The target is a DUF2442 domain-containing protein from Bacteroidota.

Target sequence (residues written without a prefix): MSRLTASNVWFSENRIFMELSDGRIIGCPTQWFPRLDKAPIEQKNKWELIAGGTGVHWEDLDEDLSVEGMLTFRK

Starting antibody Fv (heavy chain H: and light chain L:, each numbered sequentially): VH: EVQLQQSGPELVKPGASVKVSCKASGYTSTRGPLYWVKQNHGESLEWIAYILFGNGSTFYNQKFQGKATVTLDKSSSTAFMHLNSLTSEDSAVYYCARFRKSGNFWGQGTLVTVSA VL: QAVVTQESALTTSPGETVTLTCRSSTGAITESNRVNWVQEKPDHLFSGLIGVTNIRVPGVPARFSGSLTGDKAVLTITGAQTEDEAIYFCALRHNGILVFGGGTKLTVL

Computed backbone of the complex, before any changes:
Amino acid sequence: MSRLTASNVWFSENRIFMELSDGRIIGCPTQWFPRLDKAPIEQKNKWELIAGGTGVHWEDLDEDLSVEGMLTFRK
Amino acid sequence: EVQLQQSGPELVKPGASVKVSCKASGYTSTRGPLYWVKQNHGESLEWIAYILFGNGSTFYNQKFQGKATVTLDKSSSTAFMHLNSLTSEDSAVYYCARFRKSGNFWGQGTLVTVSA
Amino acid sequence: QAVVTQESALTTSPGETVTLTCRSSTGAITESNRVNWVQEKPDHLFSGLIGVTNIRVPGVPARFSGSLTGDKAVLTITGAQTEDEAIYFCALRHNGILVFGGGTKLTVL
């Protein structure tokens, strides 16, 4: 079974969005991720895929998010 | 800072398995990938795999697929590497390491000796 | 796939400036390769020296500096000291994948 991966990441209106390999787009409040929430947009846009696309990495922020985490986060 | 504490040395017979642990502590120690690295007898280094502390997602060097399995216990901030079907070629020092923009940080190493 | 090449050995003297180089078989080393530098002392004691390209790990002496020069990454030790005798590895990191150089054994006489 193929793991679900991200293909794109962007920010809009205090949310982080990920486009997934199955065509879904998911969005979460940026406030759930304080380092991203506090960062200037220029740094937030400098993301890269890791772990075969199951993770997203921000080198300048020392921050990582997982596709699984975005899908399963519970408040 | 980031601190990585590994389990002690292992002396095992061919065909056996070994499990090496790496406990991460310190500020932001549970963010980003944790790498496993093999130091061969000739002092060369090879990455084996990495695991994301956030969710346990893994990525393997193709050379080590089937040989190594990495896992994470999030509650203890401890990563594990399991090496199966050991041969003398697996005798090495194994490290966990963190690589960040600001630096790289290493565990003390775990010597694995495979001997009849 | 990528092969990362370093000098196998270099010899210097206390007070001298020595330059260690790191090259990639796939082309010029750039900022996107995120070159790191690591020091190994006896026995198997690894300590980070330089994060990406030129960022000194906290606590590392100022005599250690990293840079990109031409197609290669360079570690410079300005005013080498006897305790700098060690093996130095460069490591390229791109999209999570690490590739290490073969290491340079530095002797300080």

All structures here are models of the target with its binder, and all binding outcomes are predictions drawn from them rather than measurements.

## Design 1

Q: What happens when the starting antibody, the first reference, takes H:L52N, H:N55S, H:F59M and L:R93N?

A: Computed binding goes down sharply. In the reference, H:L52 rests against the target's I50 and A51, H:N55 hydrogen-bonds to S66, H:F59 covers A51, and L:R93 forms a salt bridge with E59. The variant cannot be placed reliably on the target, so its contacts are unknown and no single mutation can be blamed.

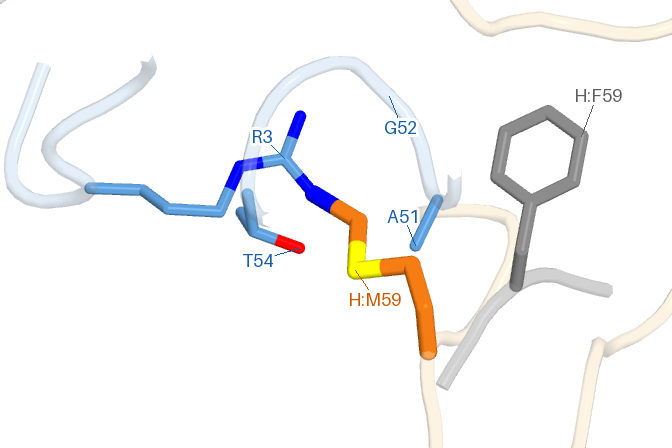
H:F59M near the target's R3, A51, G52 and T54, with the old side chain gray, the new one orange and target residues blue. Throughout, dashed lines are the polar contacts of just the one model drawn; the text counts only contacts that most of the models share.

## Design 2

Q: How do H:Y27D, H:P33Y, H:S57N and L:R93N fare together?

A: The antibody is far less likely to bind, by the model, and again its position is uncertain. H:Y27 has no stable contact in the reference, while H:P33 and H:S57 only graze D64 and T54. Losing the L:R93 salt bridge, as in design 1, is a plausible shared cause.

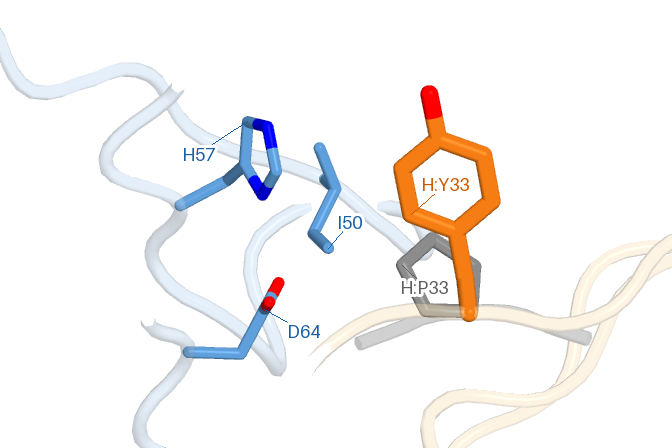
H:P33Y, laid onto the earlier design's pose, with the target's I50, H57 and D64.

## Design 3

Q: What do H:P33L in CDR-H1 and H:N55F in CDR-H2 do?

A: They are predicted to boost binding greatly. Where proline only brushed D64, H:L33 settles against both I50 and D64. H:F55 gives up the hydrogen bond to S66 but spreads over L65, S66 and G69. Nearby, H:S57 now hydrogen-bonds to S66, and H:L52 reaches D64. The larger nonpolar side chains probably bury more surface while S66 keeps a polar partner. Both mutations enter the new reference.

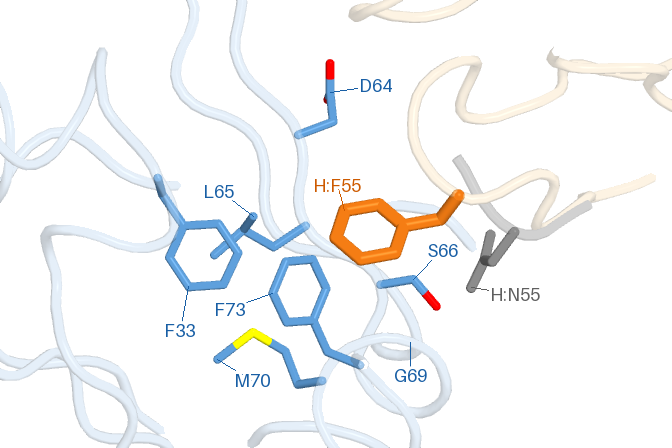
H:N55F with the target's F33, D64, L65, S66, G69, M70 and F73.

## Design 4

Q: What is the effect of H:F59Y in CDR-H2?

A: Predicted binding is essentially unchanged. Tyrosine lies against A51 and G52 just as phenylalanine does, and its hydroxyl makes no new bond to the target. The shared ring seems to be what counts. The reference keeps H:F59.

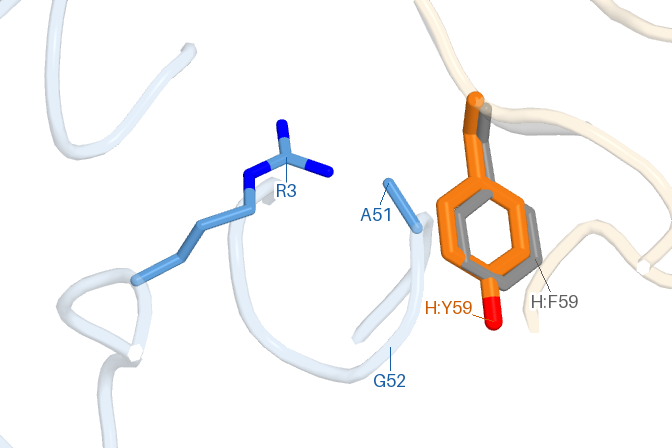
H:F59Y beside the target's R3, A51 and G52.

## Design 5

Q: What follows from combining H:F53L, H:R100I, L:R34K and L:V35P?

A: Predicted binding is improved. H:I100 in CDR-H3 still leans on D62, without arginine's salt bridge. L:K34 in CDR-L1 keeps the salt bridge to E48 and stays against E59, but no longer pairs with its charge. H:K101 comes near the like-charged K46. Positions H:53 and L:35 have no lasting target contact before or after.

These contacts do not explain the gain, though they suggest that some salt bridges are dispensable. All four mutations are carried into the reference.

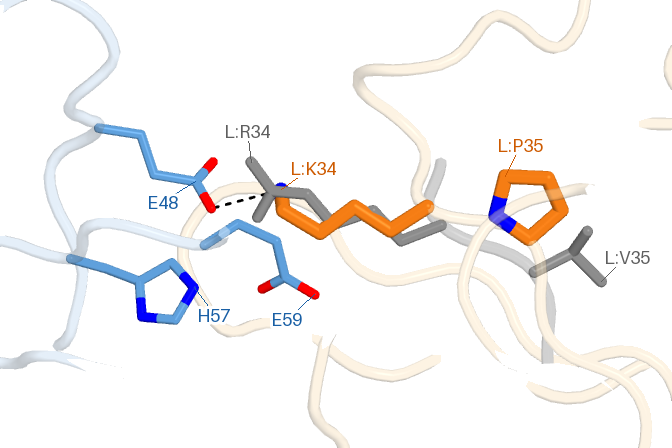
L:R34K and L:V35P with the target's E48, H57 and E59.

## Design 6

Q: How does the antibody respond to H:Y27G, H:Y50S, H:R98H and L:R93I?

A: Computed binding drops steeply, and no dependable complex emerges. In the reference, H:Y27 skims R35, H:Y50 lies on A51 and hydrogen-bonds to its backbone, and H:R98 and L:R93 form salt bridges with D62 and E59. Serine is much shorter than tyrosine, histidine is mostly neutral and isoleucine has no charge, so several losses could contribute. The set is dropped.

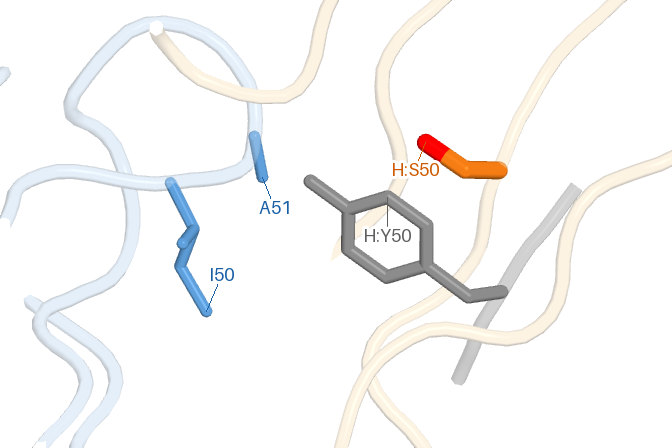
H:Y50S next to the target's I50 and A51.

## Design 7

Q: Where do H:L52I and L:G96S leave the design?

A: Predicted binding stays about level. H:I52 keeps D64 and S66 but trades I50 for L65, while L:S96 in CDR-L3 presses on I50, which glycine hardly reached. Elsewhere, H:F59 leaves G52, L:N95 loses its backbone hydrogen bond to E48, and H:K101 moves away from K46. Gains and losses may cancel, and neither mutation is kept.

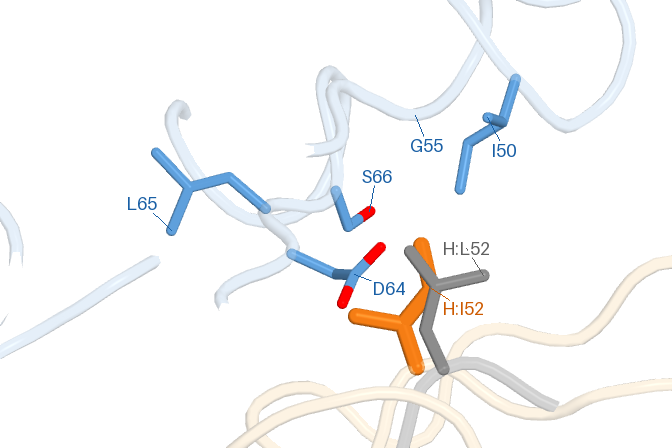
H:L52I among the target's I50, G55, D64, L65 and S66.

## Design 8

Q: What comes of H:G32P, H:Y50W, H:F55M and H:S57R?

A: This set is predicted to diminish binding severely. H:P32 loses glycine's faint contact with D62 and D64. H:W50 touches I50 and A51 but lacks the hydroxyl that bonded to the A51 backbone. H:M55 covers L65, S66 and G69 as phenylalanine did. H:R57 stays against S66, exchanging the hydrogen bond there for a salt bridge with E68.

H:L33 and H:L52 also come off I50, and H:R31 loses its hydrogen bond to the D62 backbone. New contacts, including H:K101 against D60 and a backbone bond between L:N95 and A51, apparently cannot compensate. The reference stands.

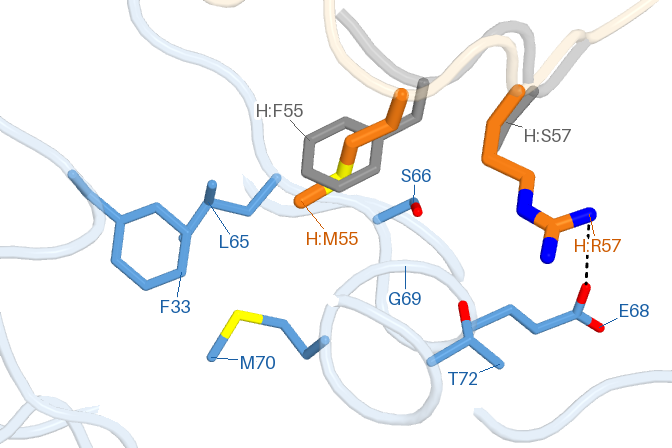
H:F55M and H:S57R with the target's F33, L65, S66, E68, G69, M70 and T72.

## Design 9

Q: What happens with the light-chain pair L:K34R and L:G96A?

A: By the model, the antibody becomes much less likely to bind. L:R34 regains the salt bridge to E59 alongside the one to E48, L:A96 makes firmer contact with I50, and H:K101 leaves K46. These changes look favorable and do not account for the result, nor can the two mutations be judged separately. L:K34 and L:G96 remain.

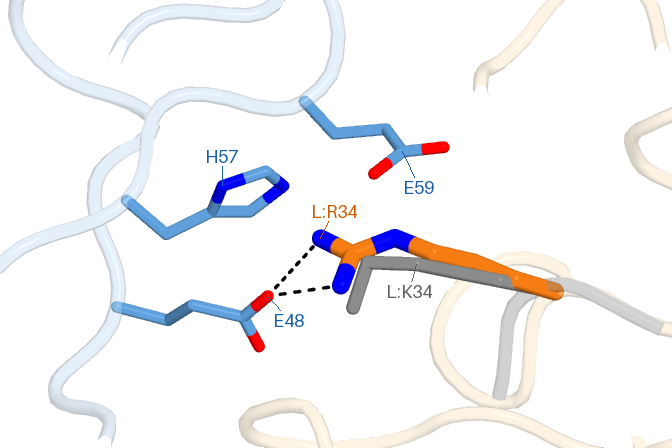
L:K34R facing the target's E48, H57 and E59.

## Design 10

Q: How does H:F59S compare with the reference?

A: Predicted binding is reduced. Serine scarcely reaches A51 and loses G52. H:L33 also lifts off I50 and D64, and H:L52 off S66, despite a new H:R31 salt bridge with E63 and added contacts from H:F55 to D64 and H:K101 to D60. The ring may help seat the neighboring residues as well as covering its own patch. H:F59 stays.

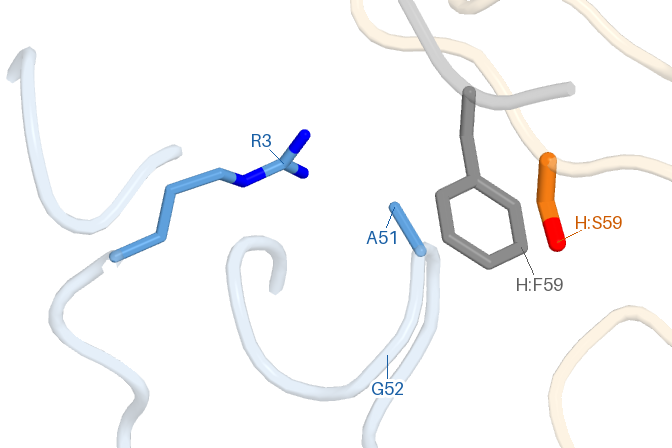
H:F59S beside the target's R3, A51 and G52.

## Design 11

Q: What does H:G32E in CDR-H1 do?

A: Computed binding goes down by a wide margin. Glycine sits lightly beside D62 and D64, whereas glutamate pushes a negative charge against D62. H:R31 shifts from R35 toward F33 and E63 and loses its bond to the D62 backbone, while H:S29 gains a hydrogen bond to R35. Repulsion and added bulk probably displace the loop. The glycine is retained.

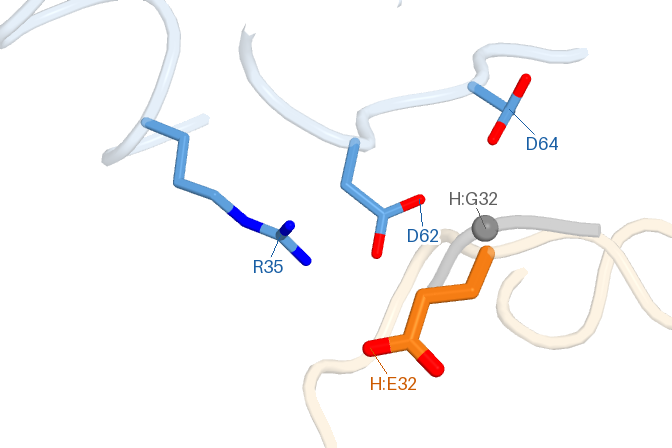
H:G32E with the target's R35, D62 and D64.

## Design 12

Q: What is the result of H:Y50F, L:R93S, L:H94R and L:G96H?

A: Predicted binding is greatly reduced, with no trustworthy placement on the target. H:Y50F removes the hydroxyl that bonds to the A51 backbone, and L:R93S removes the charge paired with E59. L:H94 and L:G96, which only graze E48 and I50, both grow larger. Any of these could matter, and none is kept.

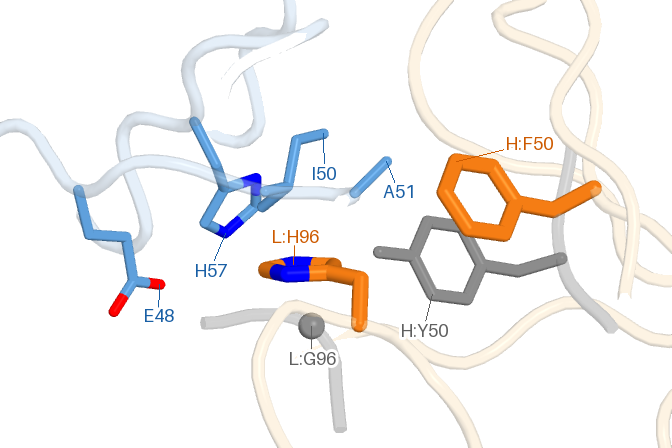
L:G96H and H:Y50F with the target's E48, I50, A51 and H57.

## Design 13

Q: How do H:S57Q and L:R93Y perform?

A: The model makes this variant far less likely to bind and cannot settle its position. The mutations replace the serine bonded to S66 and the arginine paired with E59. Every design so far that replaces L:R93 lacks a reliable complex, which suggests that its salt bridge is an anchor, although it is never changed alone. The reference is unchanged.

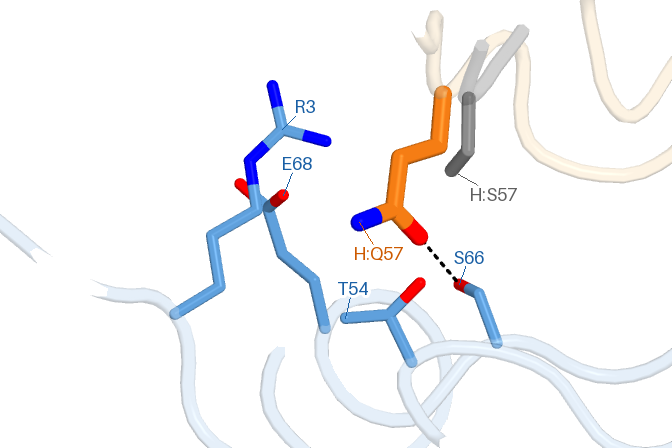
H:S57Q near the target's R3, T54, S66 and E68.

## Design 14

Q: What effect does H:F59I have?

A: It is predicted to diminish binding strongly. Isoleucine holds A51 but loses G52, and H:L33 comes away from I50 and D64, as it does with serine here. H:R31 now rests on D62 without bonding to its backbone, H:G32 gains a backbone bond to D64, and H:K101 settles against D60. With tyrosine tolerated, this position seems to need a flat ring rather than just a nonpolar group. The contacts leave unclear why isoleucine costs more than serine. H:F59 is kept.

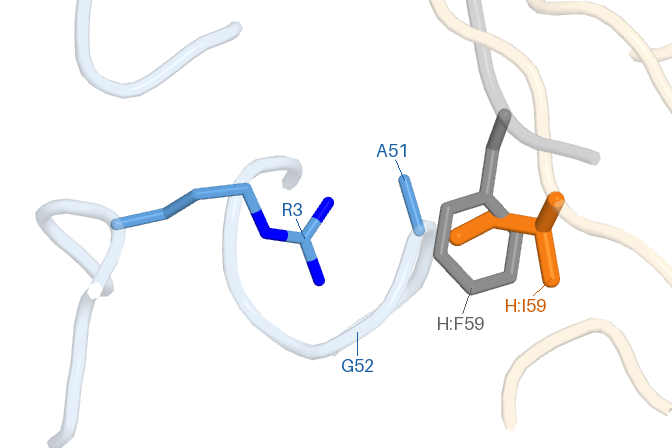
H:F59I beside the target's R3, A51 and G52.

## Design 15

Q: What does H:L52F in CDR-H2 bring?

A: Computed binding goes up. Phenylalanine keeps leucine's contacts with I50, D64 and S66 and extends to A51, G55 and L65. Elsewhere, H:R31 gains contact with E63, H:K101 moves away from K46, and L:N95 loses its backbone bond to E48. The broad ring probably fills this site better, spanning both I50 and L65 where leucine and isoleucine each reach only one. This becomes the reference.

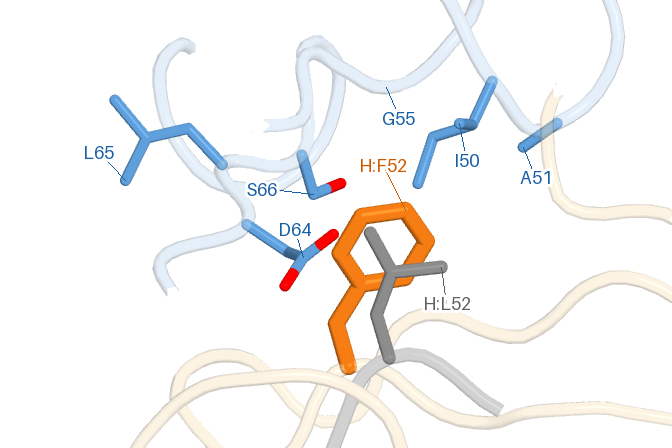
H:L52F among the target's I50, A51, G55, D64, L65 and S66.

## The final design

Design 15 is the best overall, with a confidently modeled interface and predicted binding far above that of the start. It carries H:P33L, H:L52F, H:F53L, H:N55F, H:R100I, L:R34K and L:V35P.

Final sequence: VH: EVQLQQSGPELVKPGASVKVSCKASGYTSTRGLLYWVKQNHGESLEWIAYIFLGFGSTFYNQKFQGKATVTLDKSSSTAFMHLNSLTSEDSAVYYCARFIKSGNFWGQGTLVTVSA VL: QAVVTQESALTTSPGETVTLTCRSSTGAITESNKPNWVQEKPDHLFSGLIGVTNIRVPGVPARFSGSLTGDKAVLTITGAQTEDEAIYFCALRHNGILVFGGGTKLTVL

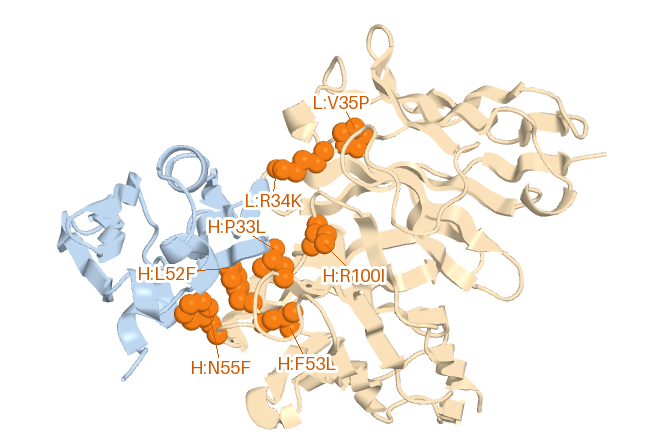
The whole final complex, with the target pale blue, the binder pale orange and side chains that differ from the start as orange spheres.

## What this target wants

The predictions favor broad nonpolar side chains over the target's strands around I50 and D64 to S66. H:F52 spans them, H:L33 lies on I50 and D64, and H:F55 reaches onward to F33, G69 and M70. H:59 does best with phenylalanine or tyrosine over A51 and G52. Single mutations support the choices at H:52 and H:59, while H:L33 and H:F55 are supported only as a pair.

Around this packing, the favored designs keep the hydroxyls of H:Y50 for the A51 backbone and H:S57 for S66. Positive side chains meet the acidic residues: L:R93 with E59, L:K34 with E48, H:K101 with D60 and H:R98 with D62. None of these is tested alone.

The predictions argue against glutamate at H:32, serine or isoleucine at H:59, combining L:K34R with L:G96A, and probably any replacement of L:R93. They also give no reason to chase extra salt bridges, since design 5 improves in the model while shedding some, and designs 8 and 9 decline while adding them.